Nanobody mutants against a Beggiatoa acetyltransferase

The target was an acetyltransferase (N-acetylglutamate synthase) from Beggiatoa: MAFISVAEPDDLSRIQRLLIDCHLPFEDLTPAHLQRFWVVKQGLTCIASIGLEEWGDIGLLRSLAVRFPHRNNDLASELVDMAELYAKDQKLKALYLLTTTAVAFFSKRHYQLITRENFPEVLKQTAEFHSLCPATAVCMWKPL

The starting binder was this nanobody: EVQLVESGGGLVQAGGSLRLSCVASGITFGNYRTAWYRQPPGNERDWVATIWDGNTYYADSVKGRFTVSRDNAKNTLYLQMNSLEPEDTATYYCWDYYNEIWGQGTLVTVSS

Predicted complex (target, then binder):
């Protein structure tokens, strides 16, 4: 089993390197984001991550990444589980996300499709929402 | 079909300049996140520059020398490369984060 931990301030550059290597958005990350990031580390290397942005009583999952050699494990599921446990403990009412490639993965975890029109207005201000083209982005959500 | 096509690479002497282009078809860049990556010979692709919603970001190794820009009327992403160094030798790729597609790349060779 991999050891999942909350990101530390020193992990910012390691998370950014993970996201760069996975060809995922990373440029908007700040130290404040790391308070709601969970990571799997192997020595000084971050091999997997997930982030959560809290917006009132709802959350936005972001930056789910696993390095290629480790993608044959359930790290993504374990990271989502950790973020969901935190969200429930903080009494968030729902989690939201945007994805193009992971619809089946999140559907299996009981996330449901939601239209862009019904996506919470407060989340439309996020860097994640601005990064996606409306025509092919899939918005998903799960009540907690 | 969504396609990204890079051009503008070539052989250039150290200290020289090149301008790379990436033309998109089947999608519109708009103000969405797009990037340049490069793959030096024998190495993995690494990030160079990103543009989205008027914001630009650069790897430390290219700051002050490279400029990323986008012409929405032409649906084209550009990379202006100045003060080129031999370490800039690589195949340069356009990356669309949203559709998760790469272009075919354009080779830049910087000679000493």
């Amino acid at each position: 089993m991999a050891f999942i931990s909350v990101a530390e301030p020193d992990d910012l550059s390691r998370i950014q390197r993970l996201l760069i290597d996975c060809h995922l958005p990373f440029e908007d990350l700040t130290p404040a984001h790391l308070q709601r990031f969970w990571v799997v580390k192997q020595g000084l290397t971050c091999i997997a991550s997930i982030g959560l942005e809290e917006w009132g009583d709802i959350g936005l999952l972001r930056s789910l990444a696993v390095r290629f050699p480790h993608r044959n494990n359930d790290l993504a599921s374990e990271l989502v589980d950790m973020a969901e446990l935190y969200a429930k403990d903080q009494k968030l009412k729902a989690l939201y996300l945007l994805t193009t490639t992971a619809v089946a993965f999140f559907s299996k975890r009981h996330y449901q499709l939601i239209t862009r029109e019904n996506f919470p207005e407060v989340l439309k201000q996020t860097a994640e929402f601005h990064s996606l083209c409306p025509a092919t982005a899939v918005c998903m959500w799960k009540p907690l | 079909e969504v396609q990204l096509v890079e051009s503008g690479g070539g052989l250039v002497q150290a200290g020289g300049s090149l301008r790379l282009s990436c033309v998109a078809s089947g999608i519109t860049f708009g103000n969405y996140r797009t990037a340049w990556y490069r793959q030096p010979p024998g190495n993995e692709r690494d990030w160079v520059a990103t543009i989205w919603d008027g914001n630009t970001y650069y790897a430390d190794s290219v700051k002050g020398r490279f400029t990323v820009s986008r012409d929405n009327a032409k649906n084209t992403l550009y990379l202006q490369m100045n003060s080129l160094e031999p370490e800039d030798t690589a195949t340069y790729y356009c990356w669309d984060y949203y559709n998760e597609i790469w272009g075919q790349g354009t080779l830049v060779t910087v000679s000493s």

The site spanned two stretches of target helix and loop, roughly Q16 to D28 and A127 to A137. On the first, binder R33, T50 and Y57 gathered around target E27, binder W47 lay against target I20 and F26, and binder D46 formed a salt bridge with target R17. The second was met mainly by the binder's aromatic Y32, W52 and Y98.

All structures and effects on binding described here were computed predictions, not laboratory measurements. Each mutant was built on the incumbent, the best binder up to that point, and compared with it.

1. Y98→W replaced a CDR3 tyrosine that touched target T100, L132 and C133 and hydrogen-bonded to T136 and A137. The mutant was predicted to bind far worse, with no reliable pose. The larger indole probably could not reproduce the tyrosine's fit and hydrogen bonds.

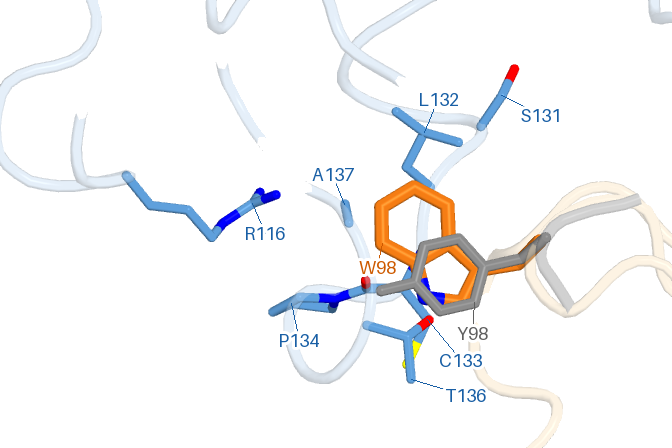
Y98→W, with the old side chain in gray, the new one in orange and target residues, including L132, T136 and A137, in blue. Only one of the repeated predictions is pictured each time, with dashes for its possible hydrogen bonds; a bond that most other predictions lack is treated as absent in the text.

2. R33→Y changed the CDR1 arginine that formed a salt bridge with target E27, hydrogen-bonded to S131 and rested on P25. The modelled interaction got much weaker, and the binder could not be placed with confidence. Losing the positive partner for target E27 was a likely cause.

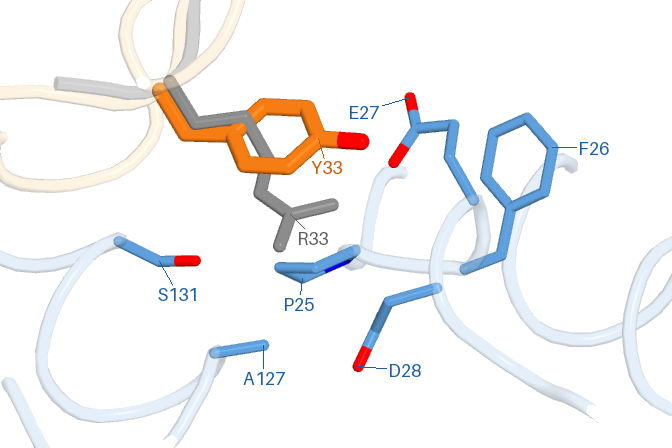
R33→Y beside target P25, E27 and S131.

3. W52→L/D53→V/N99→H altered CDR2 and CDR3. W52 had packed against target A127 and H130, D53 had no steady contact, and N99 only grazed target T136. The mutant scored far below the incumbent and had no dependable pose. Loss of the broad tryptophan surface may have mattered, but its share could not be separated.

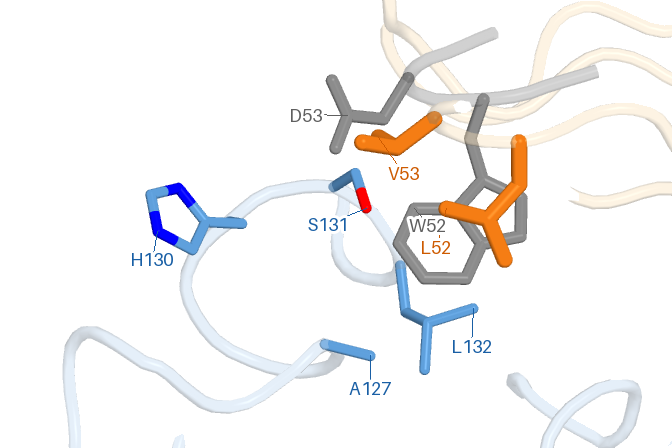
W52→L/D53→V near target A127, H130 and S131.

4. Y57→L exchanged a CDR2 ring that lay against target E27 for a smaller aliphatic group. It was predicted to be neutral and was not kept. L57 touched target F26 and E27 in a shifted pose, where binder Y32 and R33 gained contacts while Y37 and W52 lost some. These changes may have cancelled out.

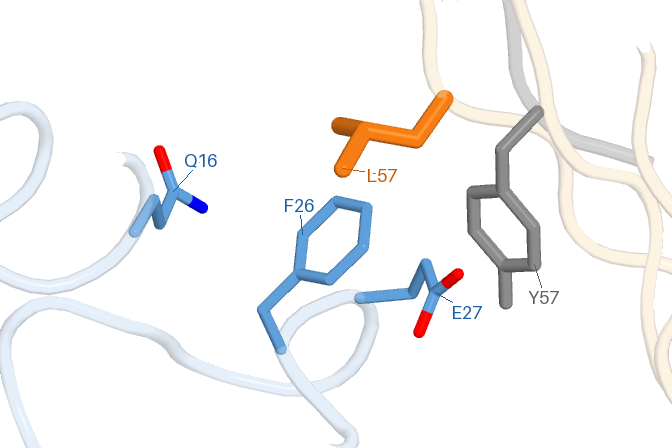
Y57→L with target Q16, F26 and E27.

5. Y32→L/Y57→N/Y98→F replaced a tyrosine in each CDR. Y32 had covered target L132 to P134, Y57 had touched target E27, and Y98 had hydrogen-bonded to target T136 and A137. The combination was predicted to be deleterious. It gave no trustworthy pose, so contacts could not show which mutation was responsible.

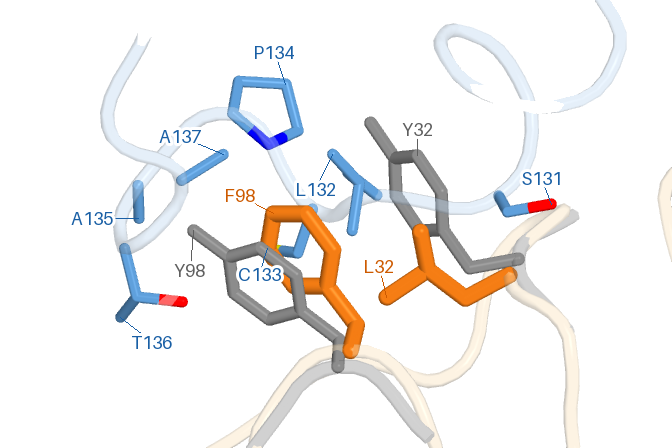
Y32→L/Y98→F along target S131 to A137.

6. Y97→W enlarged a CDR3 residue that sat against target H23, L24 and P25. This mutant scored below the incumbent, and its placement was uncertain. There may have been too little room for a larger ring beside that loop.

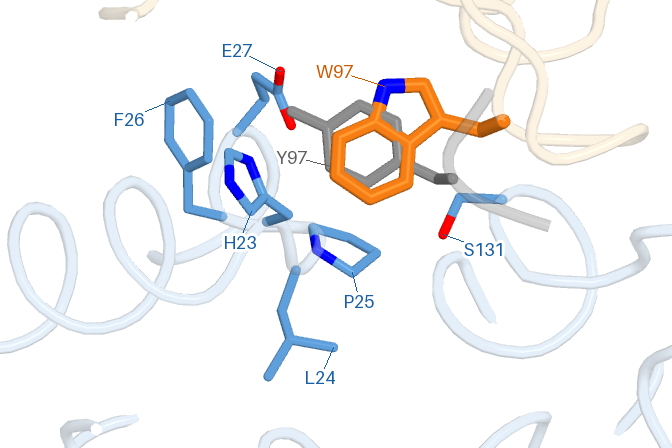
Y97→W next to target H23, L24 and P25.

7. R33→I put a branched hydrocarbon in place of the arginine bonded to target E27 and S131. It was predicted to be severely damaging, and no credible pose emerged. Isoleucine offers neither charge nor side-chain hydrogen bonds, which probably made it a poor neighbour for these polar residues.

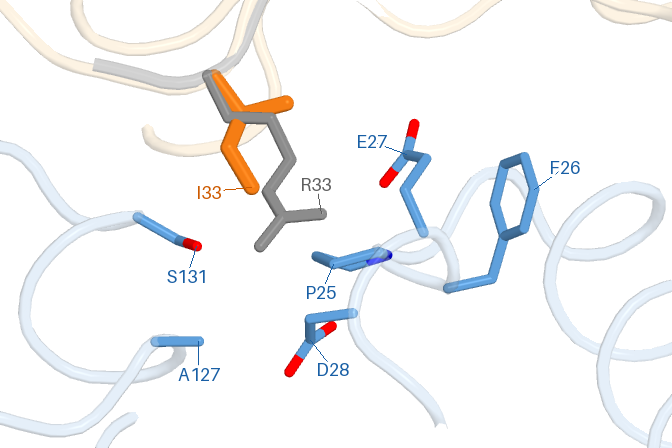
R33→I with target P25, E27 and S131.

8. R33→L/W52→S/D53→Q changed the partner of target E27, the tryptophan on target A127 and H130, and an aspartate without steady contacts. The mutant was predicted to bind much worse and lacked a reliable pose. Judging by mutants 2 and 7, losing the arginine could have been enough.

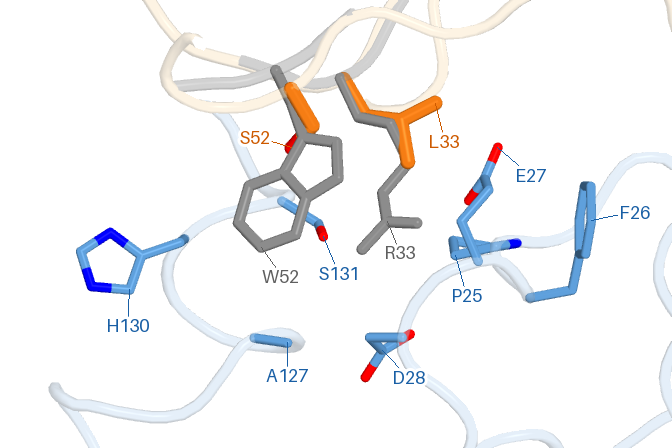
R33→L/W52→S near target E27, A127, H130 and S131.

9. Y98→R introduced a positive charge where tyrosine had nestled among target T100, L132, C133, T136 and A137. The modelled interaction became far weaker, with no well-defined pose. A flexible, charged chain presumably substituted poorly for a ring on this partly nonpolar patch.

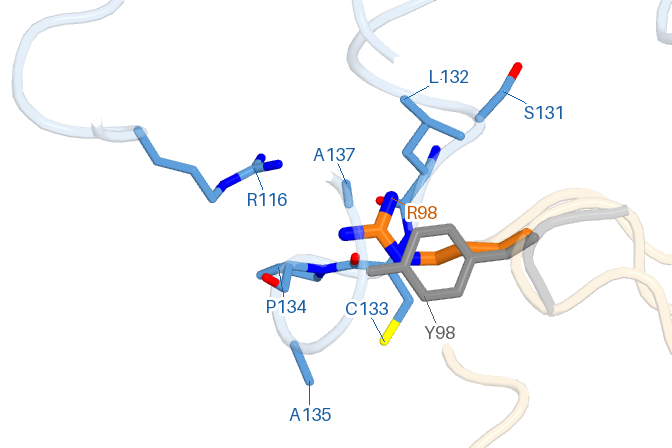
Y98→R among target R116, L132, C133 and A137.

10. D53→L/Y57→H/Y98→I replaced the unengaged aspartate, the tyrosine on target E27 and the tyrosine bonded to target T136 and A137. It scored far below the incumbent, which was still the starting design, and could not be placed reliably. The result fitted the earlier sensitivity of binder position 98, although the other mutations may have contributed.

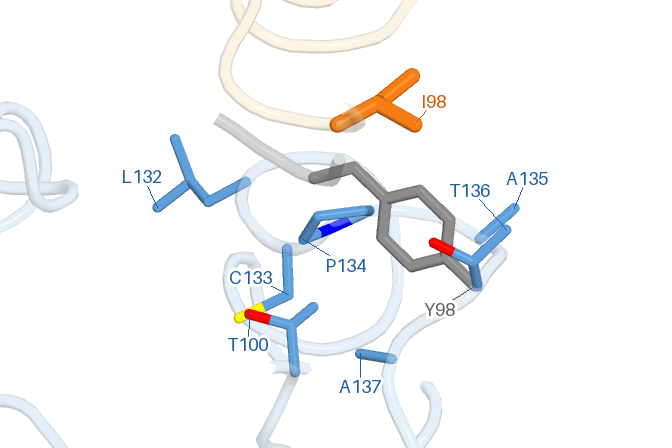
Y98→I beside target T100, L132, T136 and A137.

11. N31→R/Y57→L/Y97→S changed a CDR1 asparagine with no steady contact, the tyrosine on target E27 and the tyrosine on target H23 to P25. The mutant was predicted to bind better and became the incumbent. R31 packed against target H130, hydrogen-bonded to its side chain and backbone, and used its own backbone to bond to target S131. L57 touched target F26 and E27, while S97 only brushed target S131, L132 and P134. The pose shifted, giving binder R33 a backbone-to-backbone hydrogen bond with target S131, while binder Y37 left target I20 and H23 and binder W52 left target A127. Since Y57→L alone had been neutral, the gain probably involved the reach of R31, the room freed by S97, or both.

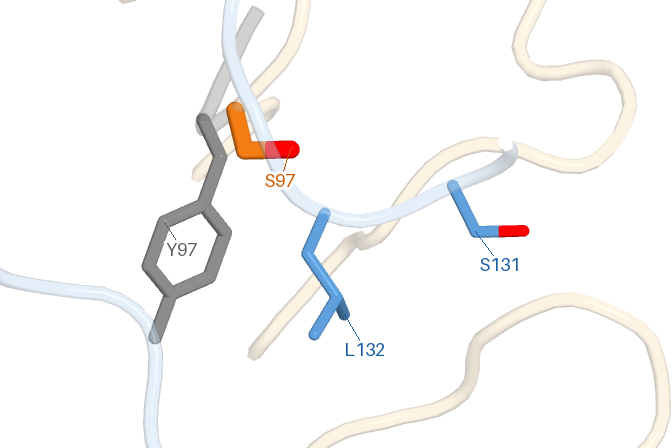
Y97→S near target S131 and L132.

12. T50→S removed a methyl group from a CDR2 residue that touched and hydrogen-bonded to target E27. The mutation was predicted to be beneficial and was carried forward. S50 kept both interactions, and binder R33 lost its contact with target P25. The contacts did not explain the gain.

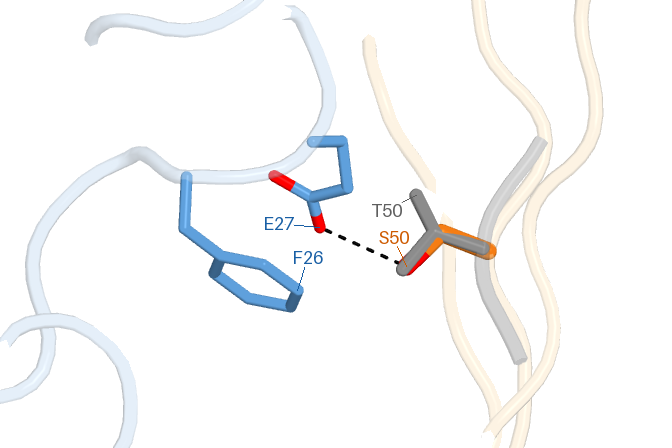
T50→S beside target F26 and E27.

13. R33→Y was made on the new incumbent, where the arginine paired with target E27, touched L132 and shared a backbone hydrogen bond with S131. It was predicted to be strongly deleterious and gave no dependable pose. The added contacts at binder R31 apparently could not make up for the missing salt bridge.

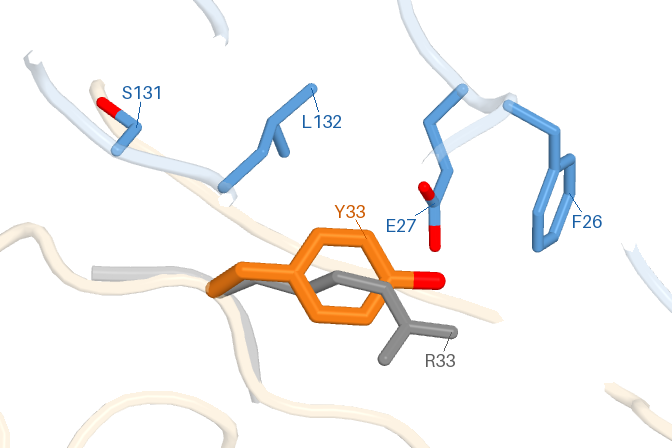
R33→Y with target E27, S131 and L132.

14. R33→N placed a short, neutral amide where the arginine had met target E27 and L132. The modelled interaction got much weaker, leaving the pose uncertain. Polarity alone seemed insufficient without arginine's length and charge.

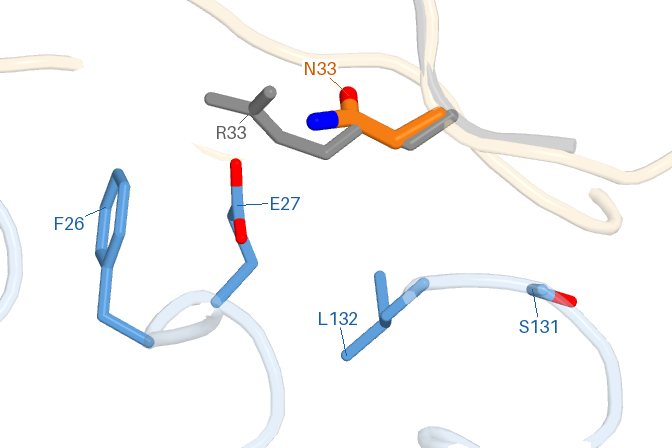
R33→N near target E27, S131 and L132.

15. R33→I swapped the same partner of target E27 for a nonpolar residue. The mutant scored far below the incumbent and had no convincing pose. As in mutant 7, the likely cost was the lost charge pair.

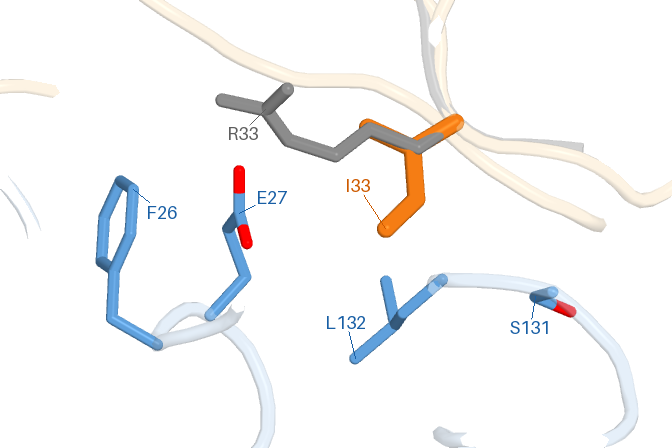
R33→I alongside target F26, E27 and L132.

16. Y32→W/R33→S/Y98→D altered CDR1 and CDR3. In the incumbent, Y32 touched target S131, R33 paired with target E27, and Y98 now lay on target P134 and A135, with a backbone hydrogen bond to A135. The mutant was predicted to bind far worse and could not be positioned reliably. Two previously sensitive positions changed together, so neither could take sole blame.

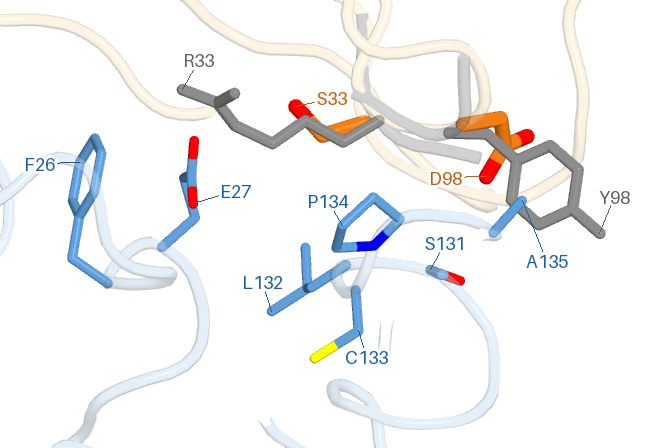
R33→S/Y98→D with target E27, S131, P134 and A135.

17. D53→G removed a CDR2 side chain that by this stage hydrogen-bonded to target H130. It was predicted to be damaging and was dropped. G53 made no steady target contact, so the lost bond, perhaps with added loop flexibility, was a plausible cause.

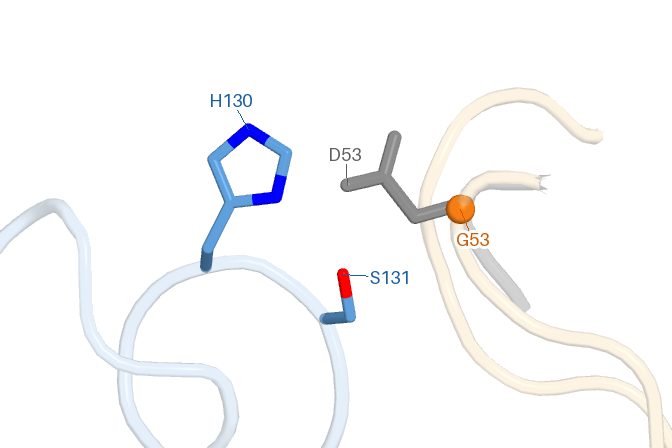
D53→G next to target H130 and S131.

18. Y32→T shortened the CDR1 residue resting on target S131. The modelled interaction got stronger, and the mutant became the incumbent. T32 still touched target S131, while binder R31 lost its hydrogen bond to the backbone of target H130. The ring appeared dispensable, but the contacts gave no clear reason for the improvement.

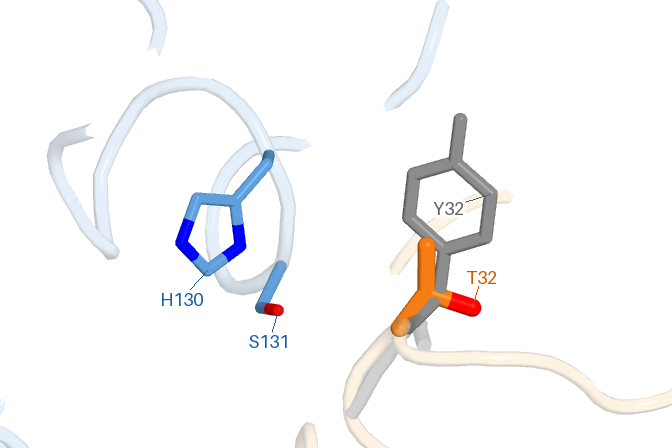
Y32→T beside target H130 and S131.

The best design, N31→R/Y32→T/T50→S/Y57→L/Y97→S, had a confidently modelled interface and was predicted to bind far better than the start: EVQLVESGGGLVQAGGSLRLSCVASGITFGRTRTAWYRQPPGNERDWVASIWDGNTLYADSVKGRFTVSRDNAKNTLYLQMNSLEPEDTATYYCWDSYNEIWGQGTLVTVSS

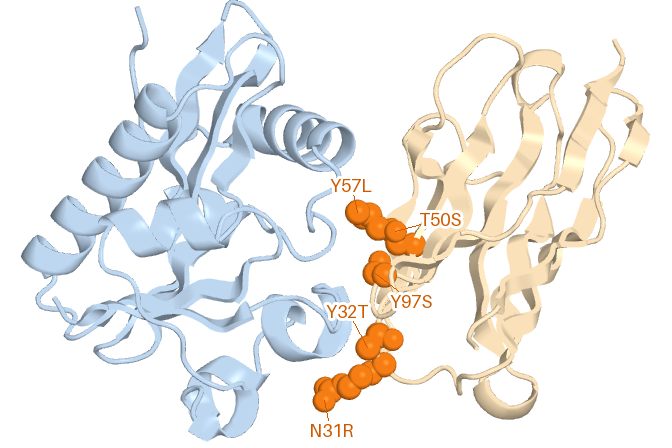
The whole final complex, with the target pale blue, the binder pale orange and side chains that differ from the start as orange spheres.

Against this target, the predictions most clearly favored arginine at binder position 33, paired with target E27. Around that glutamate they favored a small hydroxyl residue at binder position 50, serine over threonine, and accepted leucine or tyrosine at 57. At target H130 and S131, the favored binder offered a long, hydrogen-bonding arginine at 31, a compact threonine at 32, tryptophan at 52 and aspartate rather than glycine at 53. In CDR3 the predictions favored tyrosine at 98, which ended up on target P134 and A135, and a small serine at 97. The contributions of binder R31, W52 and S97 were never isolated.

Positions that were never mutated completed the modelled interface: binder W47 on target I20 and F26, binder E100 on target P134 and T136, and binder D46 paired with target R17, though close to the like charge of target D21. The predictions argued against aromatic, aliphatic or short polar replacements for binder R33, against tryptophan or arginine at 98, and against a larger ring at 97.